# Designing an antibody against a Devosia bacteriocin-protection protein

The target is a bacteriocin-protection protein from an unclassified Devosia, possibly just one domain of it.

Target sequence: MSTSLASDITEALRSNTAALSTFEGLPPSHKREYLDWIEQAKRDDTRQRRIAGMIERLTRATHGQA

The site is mostly helical, centred on P28 to Q40, with neighbouring helical residues and loops nearby. The binder is an antibody Fv.

Starting design: VH: QVQLVQSGAEVKKPGSSVKVSCKASGGTSSSISISWVRQAPGQGLEWMGWISTVIEEENYAQKFQGRVIITADESSNTAYMELNSLKSEDTAVYYCAKKGHYYDGGGYLGSIKGLGIWGQGTMVTVSS VL: DIVLTQTPLSLPVSLGDQASISCRSSQSLLFSDGNNYLHWYLQKPGQSPKLLIYKASNRFSGVPDRFSGSGSGTDFTLKISRVEAEDLGVYFCSQSLQNSPITFGAGTKLELK

Predicted complex (target, then binder):
């Protein structure tokens, strides 16, 4: 398994223990969805907003179940 | 292997709305990541929008902004596309589609970034 | 939005011919990860599109090796080394460089002479 992540993503996860724990427990498909979303940002400010968005989602209920 | 099964053909009057469903089956994931693409008779392919329940985001092509609503229900593994204020120009086959994946031999999931899995299409006819 | 221009729009062939289809992009599709986010699809009459080539040159699962993709940046080519009857239909290029919107070329109809 590739465990290499971009340093800004790694730093954001390490700064939030709950987010890191949740991320590591995600299925590979869910991890790929987040990483693809972040990687496709053209601008750095968009990239940083998406990283923050991932952290926010990882630190609340993992899905809005109806 | 994942399959996408869409709701049946519809005939609609101008000014009405249509809601097409796309159910995923045969996969192991409950998350939904689905694009909608349409094709008018004899014409090319036109991307309408996309939804992901993982990143909790939906996006629409500018042409459809304000008329299209894409939603998803994870409990039923179903995505929906609703197109409002129908016109005769909206007569088309509507497809749902999903990105494909590959494994690199070590069990790691990679994305092909292309749409590897397509529904069978739903013909929507808009006529007076 | 990224415009994809396919040539030719119609390609008459005999079975066994080599076929070549061009896709030109209004912007480079080469991303910082070294991949070109250009894909090829075949749509046979009455069927959904099927993915043939992803990221410019990779054959999707189940695609015969007579199909090959090449190119980088703005210029891409799909080649069929020996056209068979099941290859007839419309070929589309598509780009996914931007998360939204995805765009498609107008299509190339591969048909018998």
């Amino acid at each position: 398994m590739s465990t290499s992540l971009a340093s800004d993503i790694t730093e954001a996860l390490r700064s939030n223990t709950a987010a890191l724990s949740t991320f590591e427990g995600l299925p590979p498909s869910h991890k790929r969805e987040y990483l693809d979303w972040i990687e496709q940002a053209k601008r750095d400010d968009t990239r940083q907003r998406r990283i923050a968005g991932m952290i926010e989602r990882l630190t609340r209920a993992t899905h809005g179940q109806a | 292997q994942v399959q996408l099964v869409q709701s049946g053909a519809e005939v609609k009057k101008p000014g009405s709305s249509v809601k097409v469903s796309c159910k995923a089956s045969g996969g192991t994931s409950s998350s939904i990541s689905i694009s909608w693409v349409r094709q008018a008779p004899g014409q090319g392919l036109e991307w309408m929008g996309w939804i992901s329940t993982v990143i909790e985001e939906e996006n629409y092509a500018q042409k459809f902004q304000g008329r299209v609503i894409i939603t998803a229900d994870e409990s039923s593994n179903t995505a929906y596309m609703e197109l409002n204020s129908l016109k005769s120009e909206d007569t088309a086959v509507y497809y749902c589609a999903k990105k494909g994946h590959y494994y690199d031999g070590g069990g790691y999931l990679g994305s092909i970034k292309g749409l590897g899995i397509w529904g069978q299409g739903t013909m929507v006819t808009v006529s007076s | 939005d990224i415009v994809l221009t396919q040539t030719p729009l119609s390609l008459p062939v005999s079975l066994g011919d080599q076929a070549s289809i061009s896709c030109r992009s209004s912007q480079s599709l080469l991303f910082s990860d070294g991949n070109n986010y250009l894909h090829w699809y075949l749509q046979k009459p009455g069927q959904s599109p099927k993915l043939l080539i992803y990221k410019a040159s990779n054959r999707f699962s189940g695609v015969p090796d007579r199909f090959s993709g090449s190119g980088s940046g703005t210029d891409f080519t799909l080649k069929i080394s020996r056209v068979e009857a099941e290859d007839l239909g419309v070929y589309f290029c598509s780009q996914s460089l931007q998360n939204s919107p995805i765009t498609f070329g107008a299509g190339t109809k591969l048909e018998l002479k």

Binder residues are marked HC (heavy chain) or LC (light chain) and numbered sequentially along each chain; unmarked residues are the target's. All structures and outcomes here are a model's predictions, plausible but untested by experiment.

## CDR-H3 and CDR-H2 on the central helix

Problem: HC S111 hydrogen-bonds to target D36. What does HC S111R do?

Solution: Predicted affinity is essentially unchanged, and the starting design remains the current lead. The arginine rests against D36 without forming a salt bridge, while HC K113 loses its own. Extra positive charge apparently brings no net gain here.

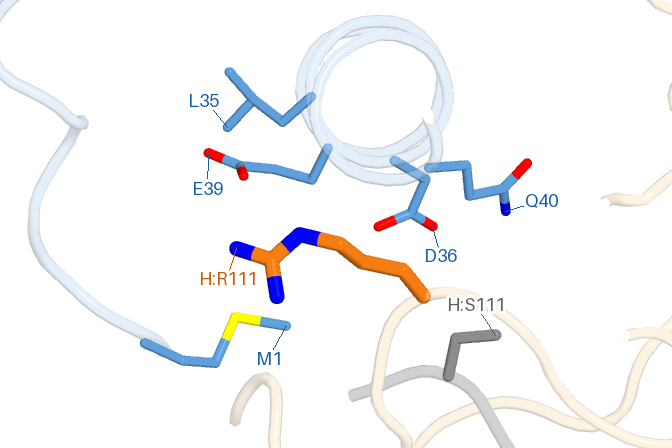
HC S111R near target L35, D36 and E39, with the old side chain (gray, overlaid on the new pose), the new one (orange) and target residues (blue). In every panel, a dashed line is a polar contact in that particular model; the text follows the consensus of the predictions, so the two can differ.

Problem: HC V54 nestles against H30, E33 and Y34. How does HC V54H fare?

Solution: It comes out behind in the prediction. The model cannot place this variant reliably, but a bulkier, polar ring may fit poorly where valine sits.

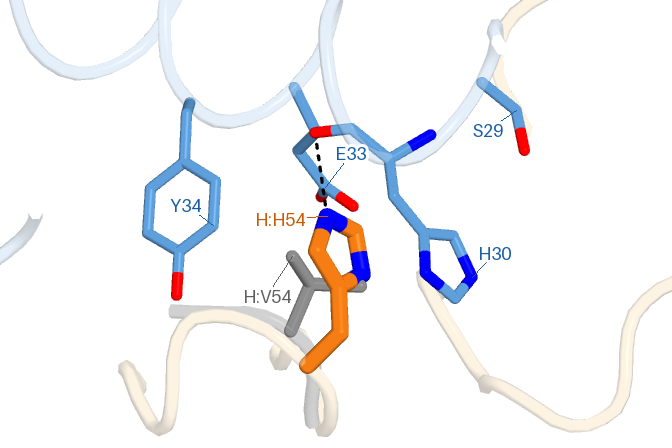
HC V54H beside target H30, E33 and Y34.

Problem: HC G110 makes no lasting contact with the target. What follows from HC G110R?

Solution: The swap is predicted to boost binding and gives the new lead. Arginine lies against L35, although LC F31 leaves E39 and LC N99 leaves Q40. Its long aliphatic stem probably covers hydrophobic surface that glycine cannot reach.

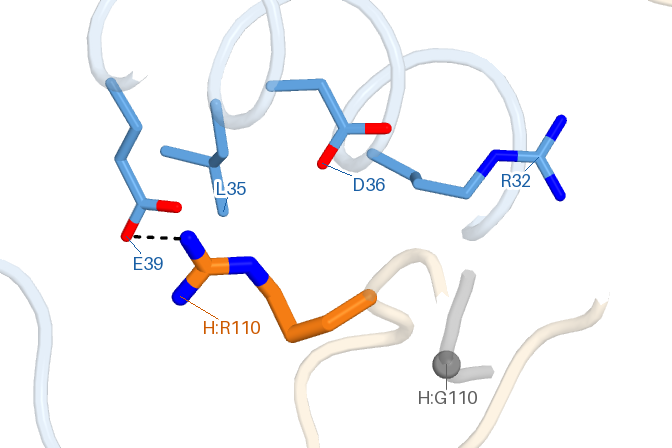
HC G110R with target R32, L35, D36 and E39.

## The loops around the site

Problem: LC L29 has no persistent target contact. Does LC L29V matter?

Solution: Predicted binding holds level, so the current lead stays. Valine is also out of contact, which likely explains the indifference, though HC G106 gains a backbone hydrogen bond to S2.

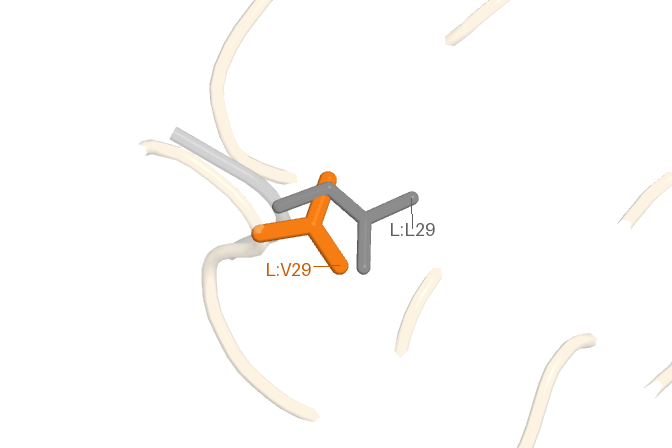
LC L29V, with no target residue close enough to draw.

Problem: HC S31 hydrogen-bonds to target S29, and HC Y103 grazes P28. What about HC S31D/Y103D?

Solution: The modelled interface deteriorates. HC D31 touches H30 but sits near the like-charged E33, HC D103 is out of contact, and LC N99 regains Q40. Repulsion is a plausible cause, though neither swap is tested alone.

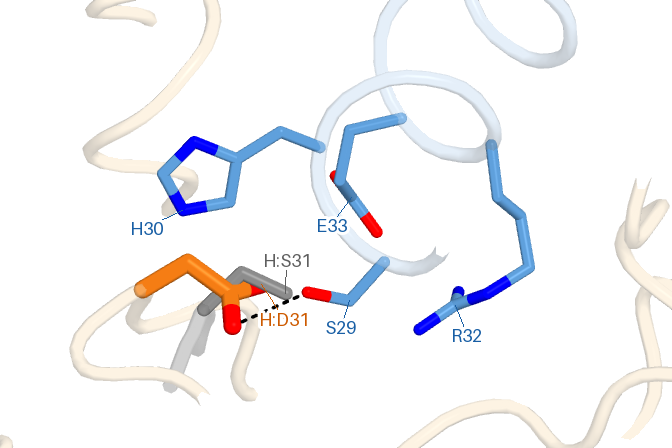
HC S31D among target S29, H30, R32 and E33.

Problem: HC E56 forms a salt bridge with R60, and HC Y108 lies against L5, K31 and L35. How does HC E56Y/Y108W compare?

Solution: Predicted affinity decreases. HC Y56 leans on R57 and R60. HC W108 hydrogen-bonds to S2 and S4 and reaches F23, but leaves L35, while HC E57 gains a hydrogen bond to W37. Losing the salt bridge or the L35 contact may outweigh these additions.

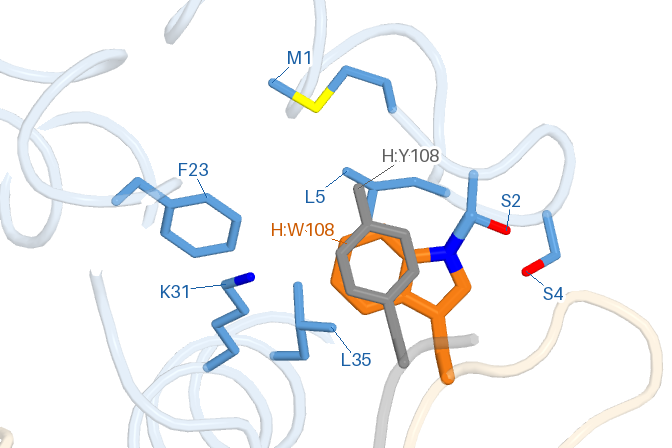
HC Y108W with target S2, S4, L5, F23, K31 and L35.

## The aromatic patch and the P28–R32 surface

Problem: HC V54 contacts H30, E33 and Y34, while HC L109 covers P28 and R32. What is the effect of HC V54N/L109M?

Solution: The pair is predicted to diminish binding. No dependable pose emerges, so contacts cannot tell us which swap is responsible.

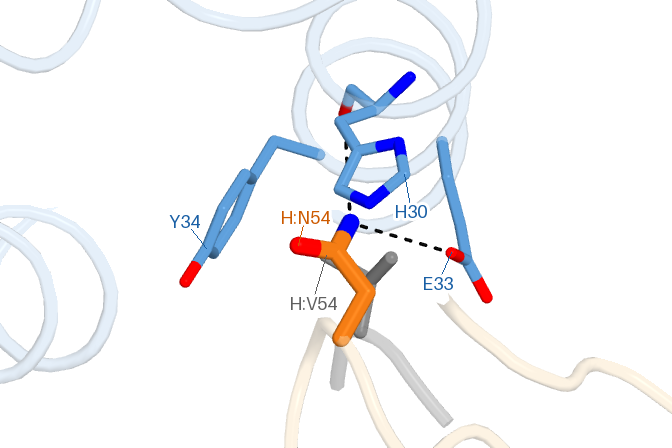
HC V54N next to target H30, E33 and Y34.

Problem: HC V54 sits by the acidic E33 as well as H30 and Y34. What happens with HC V54K?

Solution: This variant comes out far behind in the prediction, and its placement is uncertain. Lysine might pair with E33 in principle, but a long, charged side chain seems ill suited to this snug spot.

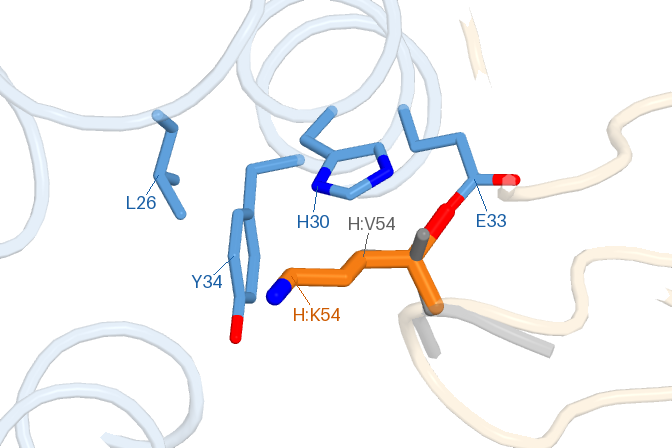
HC V54K with target L26, H30, E33 and Y34.

Problem: HC S52 hydrogen-bonds to E33. HC I55 rests on Y34 and W37, its backbone bonding to R57. Where does HC S52D/I55N land?

Solution: Predicted affinity decreases sharply, and the model settles on no trustworthy pose. Aspartate could repel E33, and asparagine would offer the aromatic rings less hydrophobic cover; either could be responsible.

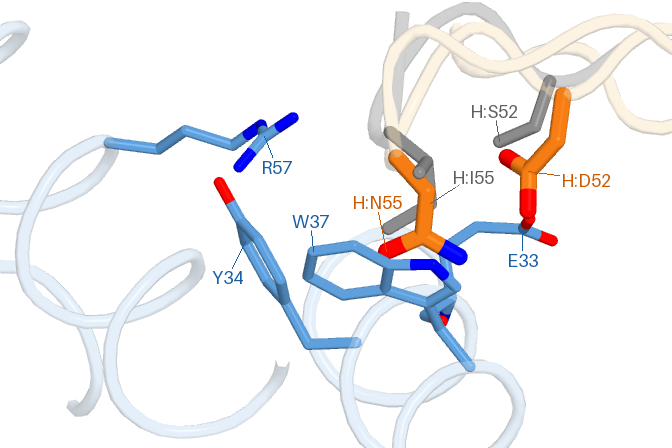
HC I55N and S52D, overlaid on the earlier design's pose, near target E33, Y34, W37 and R57.

Problem: HC L109 touches P28 and R32, and HC R110 touches L35. What does HC L109I/R110S change?

Solution: The modelled interface deteriorates. Isoleucine keeps leucine's partners and HC E57 gains a hydrogen bond to W37, but HC S110 only brushes R32. Uncovering L35 is the likelier cost, consistent with the earlier predicted gain from arginine.

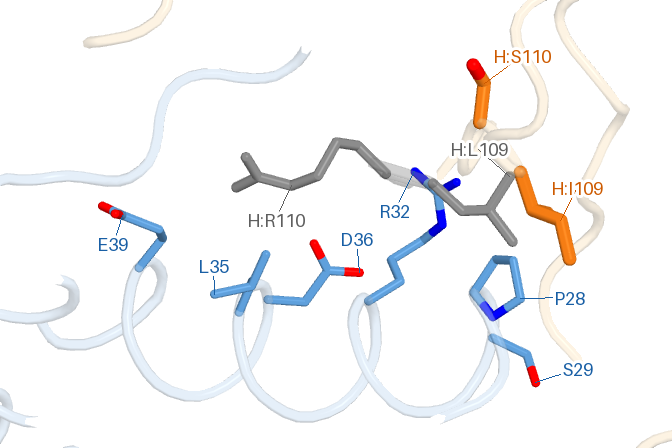
HC L109I and R110S with target P28, R32, L35 and D36.

Problem: With HC V54 against H30, E33 and Y34, what does HC V54N do alone?

Solution: It is predicted to diminish binding, despite hydrogen bonds from asparagine to E33 and the H30 backbone, and from its own backbone to Y34. Nearby contacts shift: HC R110 approaches the like-charged R32, and LC F31 leaves K42. Histidine, lysine and asparagine all trail valine, suggesting that this position prefers compact nonpolar packing to polar bonds.

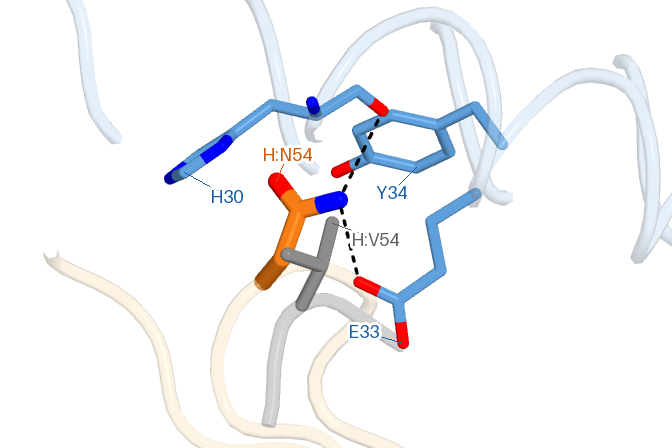
HC V54N alone, facing target H30, E33 and Y34.

## Along CDR-H3 and into CDR-H1

Problem: HC L109 lies on P28 and R32, while HC G114 has no stable target contact. How does HC L109S/G114A perform?

Solution: Predicted affinity increases greatly, and this variant becomes the current lead. Serine keeps both partners and adds a hydrogen bond to R32; alanine stays out of contact. HC D104 now bonds to S4 and HC R110 to its backbone, HC S31 meets S29, and HC S111 loses its bond to D36. Serine may let the loop settle closer, or alanine may stiffen it; their contributions cannot be separated.

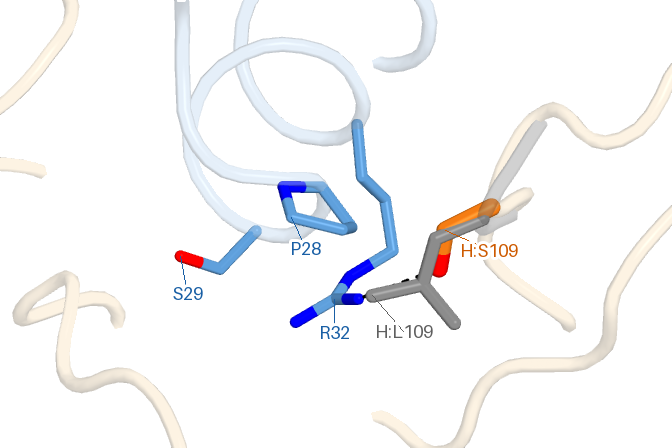
HC L109S beside target P28, S29 and R32.

Problem: In the current lead, HC S31 touches S29 and H30, and HC K113 only skims D36 and Q40. What comes of HC S31Q/K113N?

Solution: The modelled interface improves, and both swaps are carried forward. HC N113 hydrogen-bonds to D36 and Q40. HC Q31 is out of contact, but HC I32 now lies against S29, H30 and E33. Either the well-placed amide or the repacked CDR-H1 could account for the gain.

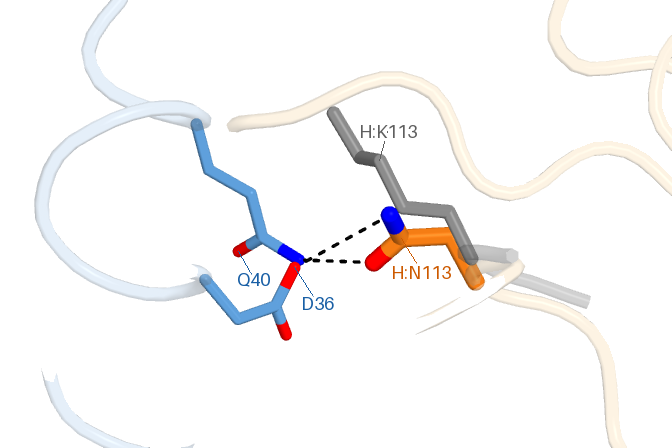
HC K113N with target D36 and Q40.

Problem: HC Y108 now contacts S2, L5, K31 and L35 and hydrogen-bonds to E24. What does HC Y108H do?

Solution: It is predicted to diminish binding severely, leaving no reliable pose. The smaller, more polar ring probably cannot both fill this space and reach E24.

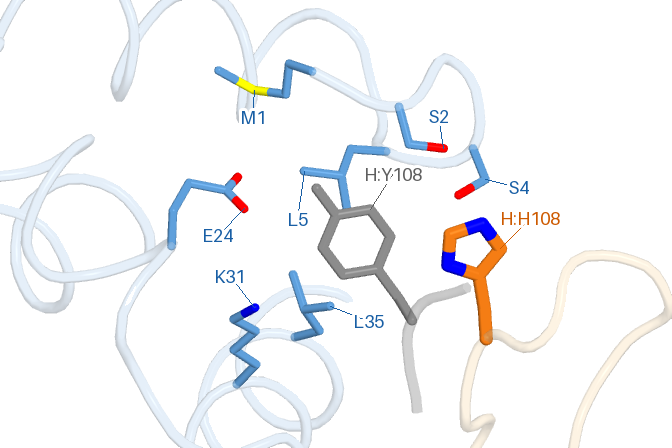
HC Y108H, overlaid on the earlier design's pose, near target S2, L5, E24, K31 and L35.

Problem: HC Y108 spans S2, L5, E24, K31 and L35, and HC N113 bonds to D36 and Q40. How does HC Y108W/N113Q fare?

Solution: It comes out well behind in the prediction. Glutamine keeps asparagine's hydrogen bonds. Tryptophan again bonds to S2 and S4 and reaches F23, but gives up E24 and L35, and HC E74 loses its bond to H30. Both tryptophan variants trail, which casts suspicion on the larger ring, though it is never tested alone.

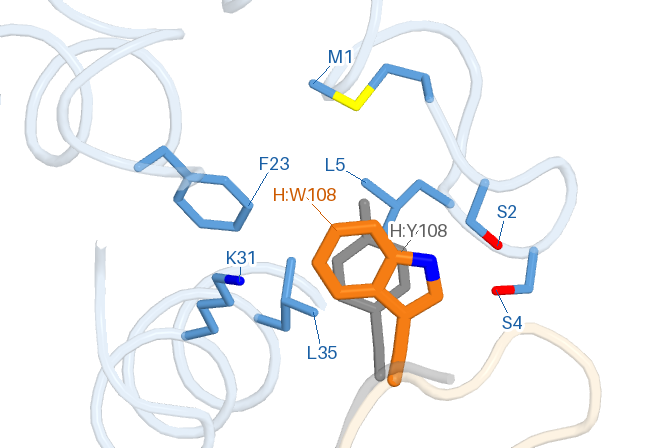
HC Y108W amid target S2, S4, L5, F23, K31 and L35.

## What the target wants

The best design carries HC S31Q/L109S/G110R/K113N/G114A. It comes out far ahead of the start in the prediction, with a confidently modelled interface.

Final design: VH: QVQLVQSGAEVKKPGSSVKVSCKASGGTSSQISISWVRQAPGQGLEWMGWISTVIEEENYAQKFQGRVIITADESSNTAYMELNSLKSEDTAVYYCAKKGHYYDGGGYSRSINALGIWGQGTMVTVSS VL: DIVLTQTPLSLPVSLGDQASISCRSSQSLLFSDGNNYLHWYLQKPGQSPKLLIYKASNRFSGVPDRFSGSGSGTDFTLKISRVEAEDLGVYFCSQSLQNSPITFGAGTKLELK

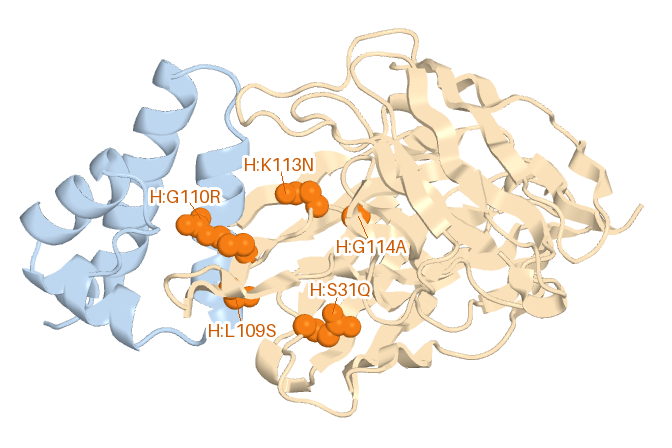
The final complex, with the target in pale blue, the binder in pale orange and side chains changed from the start as orange spheres.

The heavy chain carries most of the interface. In CDR-H2, the predictions favor compact hydrophobic side chains, HC V54 and I55, against H30, Y34 and W37. The favored design also keeps HC S33 and S52 bonding to E33, and salt bridges from HC E56 to R57 and R60 and from HC K99 to D36.

In CDR-H3, they favor tyrosine at HC 108, between L5, K31, L35 and E24, and a long arginine at HC 110 over L35. Small polar residues, HC S109 facing R32 and HC N113 facing D36 and Q40, also appear suitable, though they arrive alongside HC A114 and Q31, respectively.

The predictions argue against polar or charged residues at HC 54, other rings at HC 108 and, more tentatively, acids near E33 or shortening HC R110. Added hydrogen bonds alone do not ensure higher predicted affinity.